A phenylalanine on one of the target's helices marks this binding site, with a lysine and a threonine beside it and a loop between two strands nearby. The target is a transcriptional regulator from Lactococcus, possibly one domain of it, and the binder is a 120-residue nanobody. The structures and binding effects described here are inferred by computation, not observed.

Target sequence: MKFNIINAIRTNNFNDPDIQNKLISSWNDNQNLVKEAFTMGKTVFGVYHEYESNYKGDYSFSIGIEDFLKGKYDCSSYAWKKYEIDTSDKLGILNTWKIIWDAEEKGNLTRIYDFDLEVYDPNGKIYILVAYR

Starting binder: QVQLQESGGGLVQPGGSLRLSCTASESLSDNTIMGWYRQISGKERELVARISSDGSLIDYSDSVKGRFTITRDNTKNTVYLQMNSLKRGDTAVYYCNAKSWGPFYAKAIWGQGTQVTVSS

Folding the sequences together gives this model.
């Protein structure tokens, strides 16, 4: 999969009291581009990147849109651990990140921390990809 | 909770026309994309057409371009598929689909399907 990002915000999971508003605003401010992407059968990404350190440090969040021909971000460079999301659970994405963080803390997952993805397919499927070694 | 109900399928001769309708049981959000997919017997479900919430963006499969037209009426929570110049290869079960999204949220809903048969 190849994609381009269309925005960026800077935040922290534990030290930014405005994180929810920033993430929500990222989606809301770009909703017309996201609607266009999905209508045209393209995959959309929540992109976590530019990590200061690990999941406890500062990072950038961006929305990415699939672009097979011109995409600057290329998923083929890494091995990915895939986590499927139960879309009937409103907290499914957050609970899945907590599972990932717990696996890191226990030494069961070693993440690369270049970029990681929430993948939103045009037919309603969601999964998380984390780059690992 | 939201349900999609298709109607308008049936038997038609080659070259004929049908109009499919799909009505949602509740108003859909402004982020909801509606579409039609079909399943030809023995094959995977394939896209026929998708239409954006305000009707401004439309995607057709190559096999139906110029023959089928998708429209929507948000006041009736309904999407339509006008099927002209029907061919025997258009015989399939036609499914309505609605996809919605928001911050940390995506959901797809499928109708039960309506049979379209093109036969002489």
């Amino acid at each position: 999969m190849k994609f381009n990002i269309i925005n960026a915000i800077r935040t922290n999971n534990f030290n930014d009291p405005d994180i929810q508003n920033k993430l929500i605003s990222s989606w809301n401010d770009n909703q017309n581009l996201v609607k266009e992407a999905f209508t045209m059968g393209k995959t959309v990404f929540g992109v976590y990147h530019e990590y200061e350190s690990n999941y406890k440090g500062d990072y950038s969040f961006s929305i990415g849109i699939e672009d097979f021909l011109k995409g600057k971000y290329d998923c083929s460079s890494y091995a990915w651990k895939k986590y499927e999301i139960d879309t009937s659970d409103k907290l499914g994405i957050l609970n899945t990140w907590k599972i990932i963080w717990d696996a890191e803390e226990k030494g069961n997952l070693t993440r690369i921390y270049d970029f990681d993805l929430e993948v939103y397919d045009p037919n309603g499927k969601i999964y998380i990809l984390v780059a690992y070694r | 909770q939201v349900q999609l109900q298709e109607s308008g399928g049936g038997l038609v001769q080659p070259g004929g026309s049908l109009r499919l309708s799909c009505t949602a049981s509740e108003s859909l959000s402004d982020n909801t994309i509606m579409g039609w997919y079909r399943q030809i017997s023995g094959k995977e479900r394939e896209l026929v057409a998708r239409i954006s919430s305000d009707g401004s963006l439309i995607d057709y499969s190559d096999s139906v371009k110029g023959r089928f037209t998708i429209t929507r009426d948000n006041t009736k929570n309904t999407v339509y598929l006008q099927m002209n110049s029907l061919k025997r290869g258009d015989t399939a079960v036609y499914y309505c689909n609605a996809k919605s999204w928001g911050p940390f949220y995506a959901k797809a809903i499928w109708g039960q399907g309506t049979q379209v048969t093109v036969s002489s």

Residues are numbered sequentially along each chain, not by an antibody scheme. The phenylalanine is target F38, in the helical stretch from V34 to M40. The binder's CDR1 and CDR2 lie against this stretch, while CDR3 also reaches target W27 and the loop at P122 and N123. Each design mutates the baseline, the best binder so far.

## Design 1: I33→G

Put simply, I33→G is predicted to make the binder hold the target far less tightly. In CDR1, I33 rests against target F38 and T39. Glycine has no side chain to cover them, which may explain why no reliable complex emerges. The baseline stands.

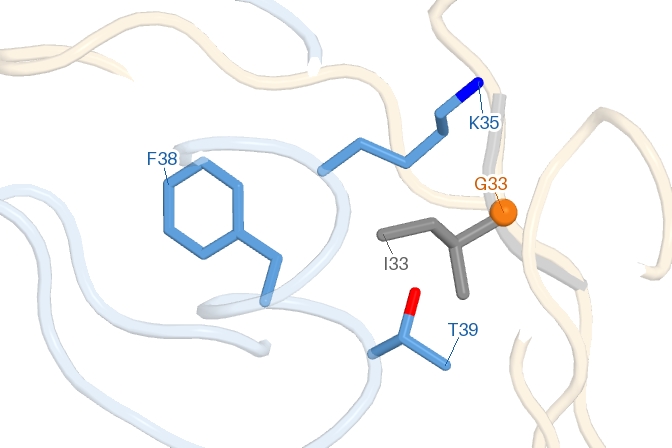
I33→G overlaid on the baseline pose near target K35, F38 and T39, with the old side chain gray, the new orange and target residues blue. Here and below, any dashes link polar atoms that lie close in one sampled model; the text follows the consensus of the predictions, so the two can differ.

## Design 2: R50→I

Evaluating R50→I suggests much poorer binding. R50, in CDR2, hydrogen-bonds to the backbone of target T39. Isoleucine is shorter and has no side-chain donor, a plausible reason why the model finds no convincing placement. R50 stays.

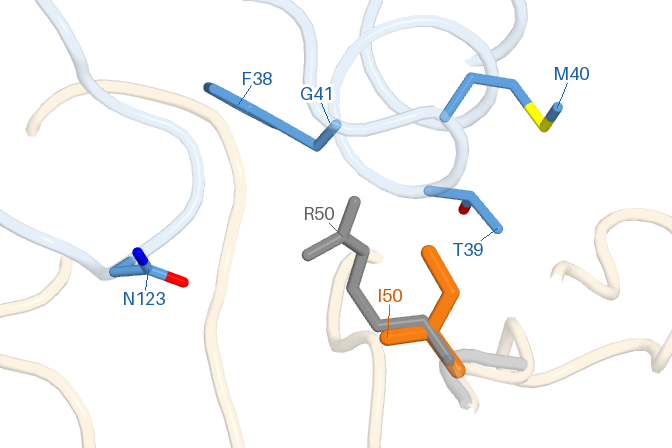
R50→I overlaid on the baseline pose near target F38, T39, M40 and N123.

## Design 3: K99→N

Introduced into CDR3, K99→N is a large predicted improvement for binding. The lysine touches target F38, P122, N123 and G124 and hydrogen-bonds to the backbone of D121 and P122. Asparagine keeps only the P122 bond and the N123 contact, while binder L57 gains target M40. Contacts alone do not explain the gain, though a short, neutral amide may be easier to bury than a flexible, charged chain. This becomes the baseline.

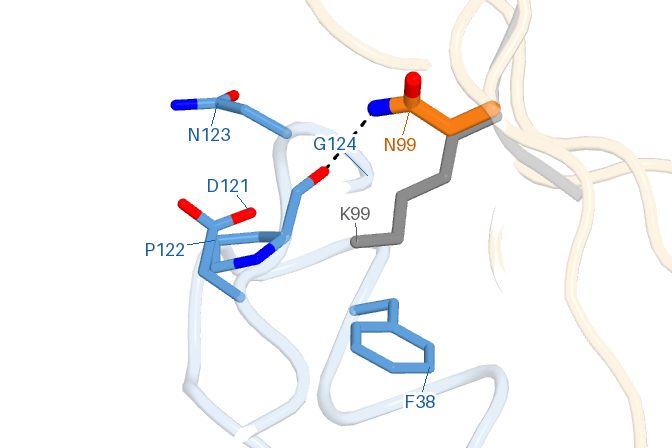
K99→N beside target F38 and the loop from D121 to G124.

## Design 4: S52→L, P103→V, F104→S

With S52→L, P103→V and F104→S, predicted binding drops steeply, leaving no dependable pose. In the baseline, CDR2's S52 sits against target K35 and T39. In CDR3, P103 meets target I24 and W27, and F104 meets L23, W27, F61 and E118. Crowding at 52, a looser loop or the lost aromatic ring could each be responsible. None is kept.

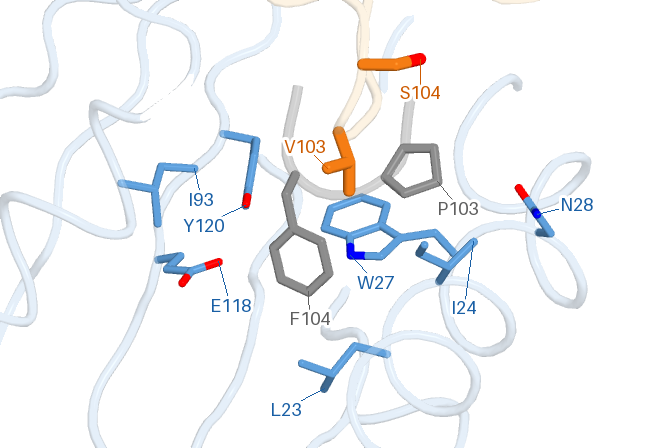
F104→S and P103→V overlaid on the baseline pose near target L23, I24, W27 and E118.

## Design 5: I33→K, D54→T, P103→L

Per the model, I33→K, D54→T and P103→L together probably lower affinity sharply. They put a charge beside target F38, remove the salt bridge from CDR2's D54 to target K35, and replace the rigid proline against target W27. The binder has no credible placement, and the causes cannot be separated. The baseline holds.

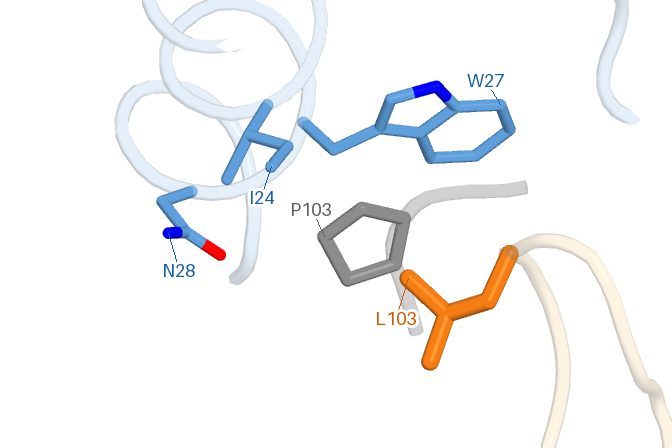
P103→L overlaid on the baseline pose near target I24, W27 and N28.

## Design 6: N99→A, G102→V, P103→R

The CDR3 mutations N99→A, G102→V and P103→R are expected to leave the binder attached far more weakly. Alanine cannot make the side-chain bond to target P122, valine restricts a glycine that grazes target W27, and arginine brings charge to a nonpolar contact. Any of these might account for the uncertain pose, and all are dropped.

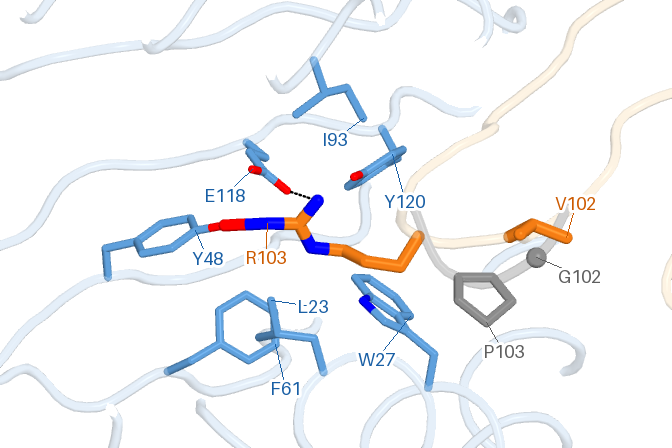
P103→R and G102→V with target L23, W27, E118 and Y120.

## Design 7: L57→V

In short, L57→V is predicted to leave the binder sticking about as before. Both side chains at this CDR2 position touch target E36, T39 and M40, so the smaller one appears sufficient. Binder F104 loses target W27 and F61 without evident cost. The baseline keeps leucine.

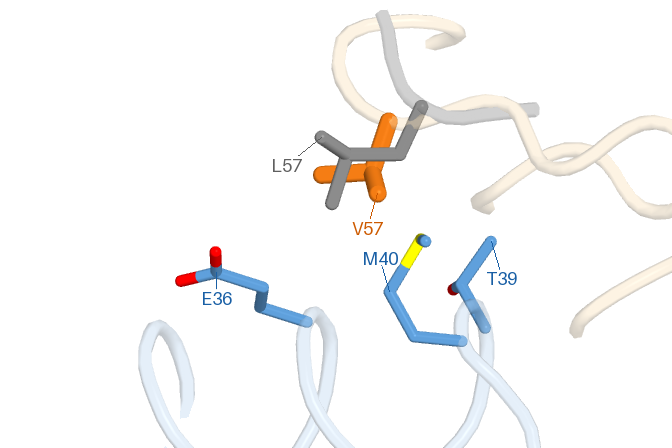
L57→V against target E36, T39 and M40.

## Design 8: W101→Y

Modelling W101→Y suggests essentially unchanged binding. This CDR3 tryptophan lies across target Q31, V34, K35 and F38. Tyrosine retains all but Q31, and binder F104 loses target F61. A single aromatic ring seems to cover the important surface, but the baseline remains as it is.

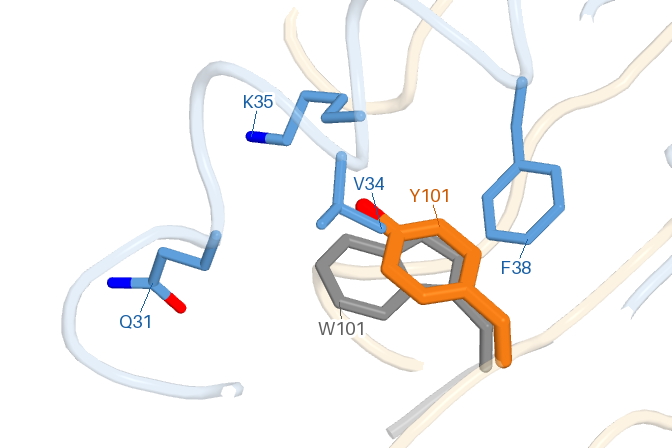
W101→Y against target Q31, V34, K35 and F38.

## Design 9: I33→Y

In this binder, I33→Y is a major predicted setback, with no trustworthy complex. Tyrosine probably overfills the space that isoleucine occupies against target F38 and T39. Taken with the glycine result, this suggests a need for a medium-sized side chain. The mutation is discarded.

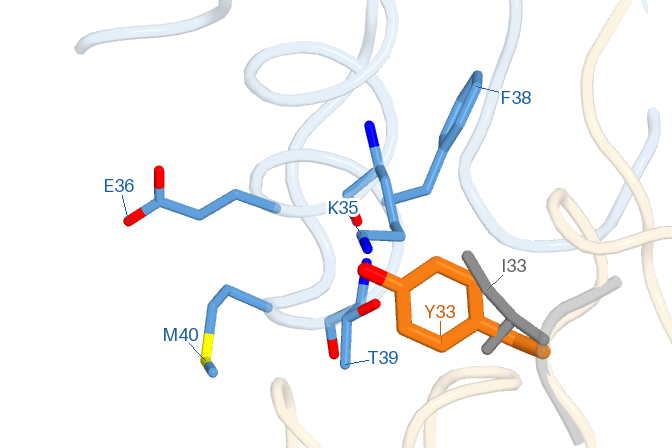
I33→Y overlaid on the baseline pose near target K35, F38 and T39.

## Design 10: S52→F

For S52→F, computed binding falls drastically and the pose is unresolved. Serine fits close to target K35 and T39, where a phenyl ring likely pushes CDR2 away from the helix. Similar crowding could have contributed in design 4. S52 stays.

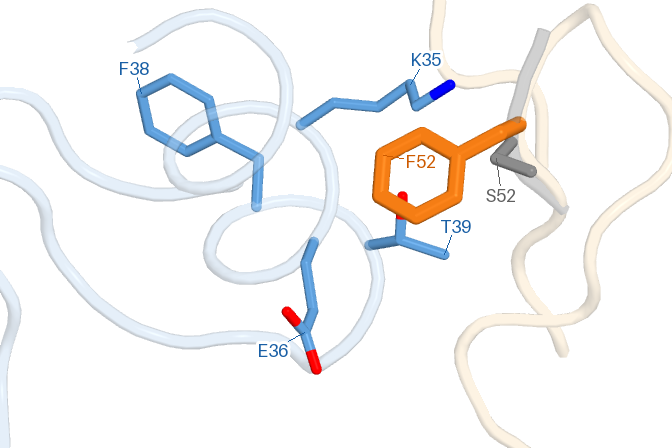
S52→F overlaid on the baseline pose near target K35, E36, F38 and T39.

## Design 11: S52→A, S53→P, N99→R

According to the model, S52→A, S53→P and N99→R probably reduce affinity. A52 loses target K35 and only brushes T39, while P53 leans on K35, which serine scarcely reached. R99 trades the P122 bond and N123 contact for a bond to target D121's backbone and contact with F38. Binder W101 and F104 also lose contacts. Arginine echoes the earlier lysine, but is not tested alone. The baseline is unchanged.

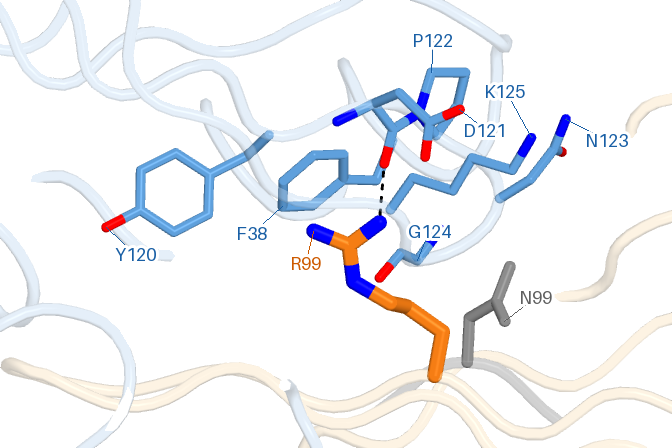
N99→R beside target F38, D121, P122 and N123.

## Design 12: I33→V, Y105→D, K107→L

I33→V, Y105→D and K107→L probably leave the binder gripping more tightly in the model. V33 keeps target F38 but loses T39. In CDR3, D105 gives up slight contact with target Y120 and I126, and L107 grazes T87 and I126 instead of G124.

The pose shifts: binder framework residue Y37 gains a hydrogen bond to target P122's backbone, and R50 gains one to N123, though binder N99, W101 and P103 each shed a contact. The benefit may come from this reseating, and no single mutation can be credited. All three enter the baseline.

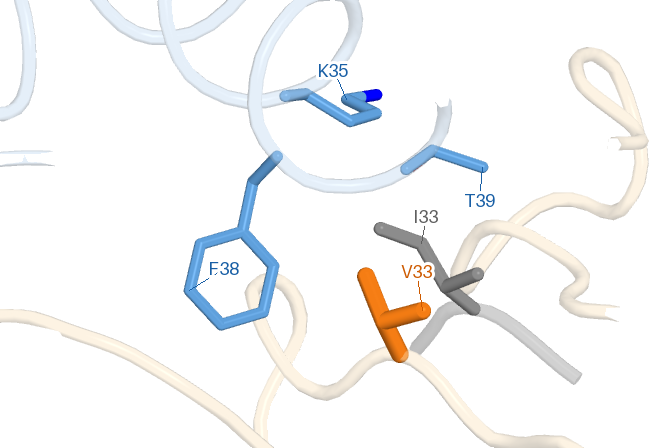
I33→V beside target K35, F38 and T39.

## Design 13: S52→T, P103→L, L107→F

Simply put, S52→T, P103→L and L107→F are predicted to weaken the hold greatly. Threonine adds a branch beside target K35 and T39, leucine displaces the proline on target W27, and phenylalanine adds bulk near target T87 and I126. No firm pose shows which matters most. The baseline stays.

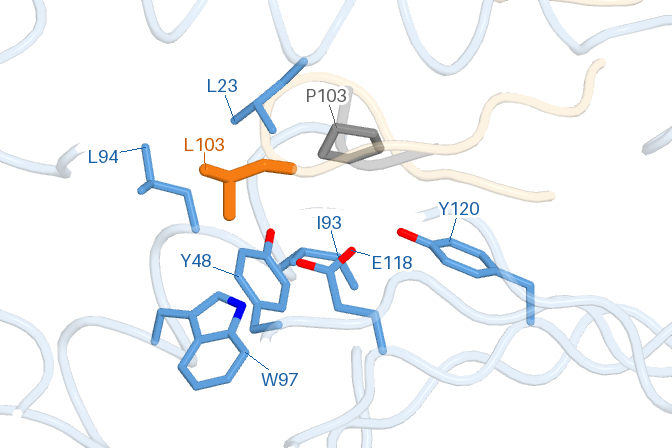
P103→L with target L23, I93, E118 and Y120.

## Design 14: L57→V, W101→Y, G102→N

Assessing L57→V, W101→Y and G102→N suggests better binding. V57 keeps target E36 and T39 and exchanges K35 for M40. Y101 keeps target V34, K35 and F38 but releases W27 and Y120. N102 settles against W27, which glycine only skimmed, and binder S56 gains a hydrogen bond to K35.

The first two mutations were individually neutral, which points toward N102, but those tests used an earlier baseline and the three may cooperate. All are carried forward.

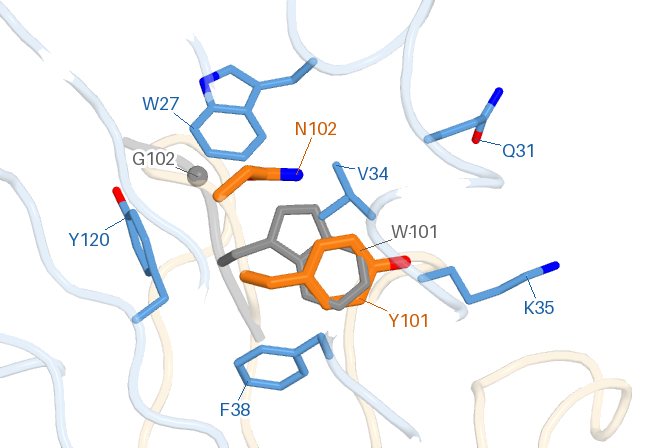
W101→Y and G102→N with target W27, V34, K35 and F38.

## Design 15: D59→W, S100→F, Y101→V

Introduced together, D59→W, S100→F and Y101→V are a severe predicted setback. Large rings replace CDR2's D59, which touches target M40, and CDR3's S100, which lies just within reach of target F38, Y120 and I126. Valine removes the ring covering target V34, K35 and F38. Crowding or lost coverage could explain the lack of a settled pose. None is retained.

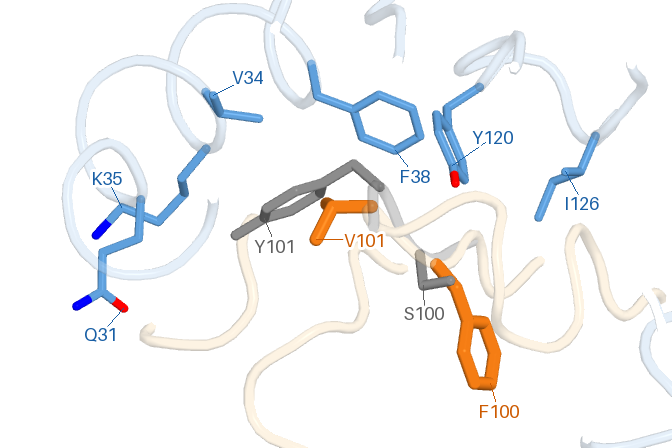
Y101→V and S100→F overlaid on the baseline pose near target V34, K35, F38 and Y120.

## Design 16: R50→Y, D54→G, L107→I

With R50→Y, D54→G and L107→I, predicted binding goes far down. Y50 touches target K35 but loses arginine's bonds to T39 and N123, and G54 forfeits the K35 salt bridge. The binder shifts, bringing I107, V2 and E26 against target K90, while V33 leaves target F38 and T39 and Y37 loses its P122 bond. The new contacts apparently cannot replace the old anchors, and the baseline is kept.

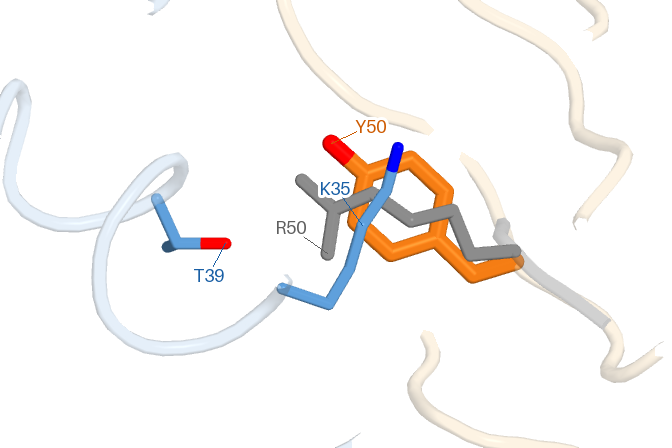
R50→Y near target K35 and T39, with the old binder overlaid on the new pose.

## What the target asks of a binder

Design 14 is the best overall, with a confidently modelled interface and far better predicted binding than the start. It carries I33→V, L57→V, K99→N, W101→Y, G102→N, Y105→D and K107→L.

Final binder: QVQLQESGGGLVQPGGSLRLSCTASESLSDNTVMGWYRQISGKERELVARISSDGSVIDYSDSVKGRFTITRDNTKNTVYLQMNSLKRGDTAVYYCNANSYNPFDALAIWGQGTQVTVSS

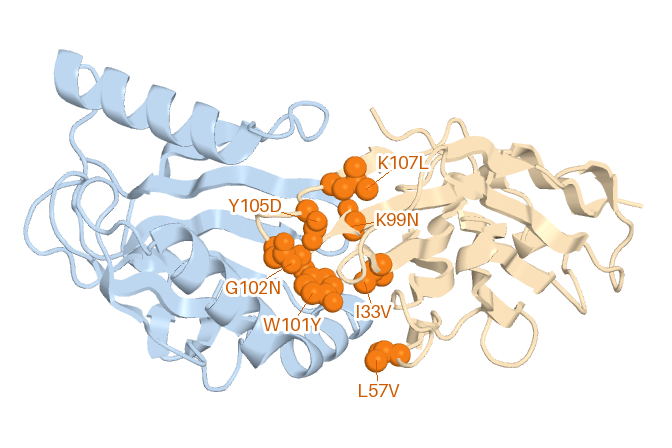
The final complex, with the target pale blue, the binder pale orange and side chains that differ from the start as orange spheres.

Along the target helix bearing F38, the predictions favor a medium, branched hydrophobic residue at binder position 33, a small serine at 52, leucine or valine at 57, and an aromatic ring at 101. Target K35 pairs with binder D54 and S56, though neither is tested alone.

At the target's P122–N123 loop, they favor hydrogen-bonding partners: a short, neutral asparagine at 99, framework Y37, and R50, which also reaches the T39 backbone. Binder N102, P103 and F104 cover target W27 and its neighbors, while A108 and W110 rest by target G124.

The predictions argue against glycine or tyrosine at 33, bulk at 52, a long positive side chain at 99, and the loss of R50. Every design replacing P103 also fares far worse in the model, although always alongside other mutations.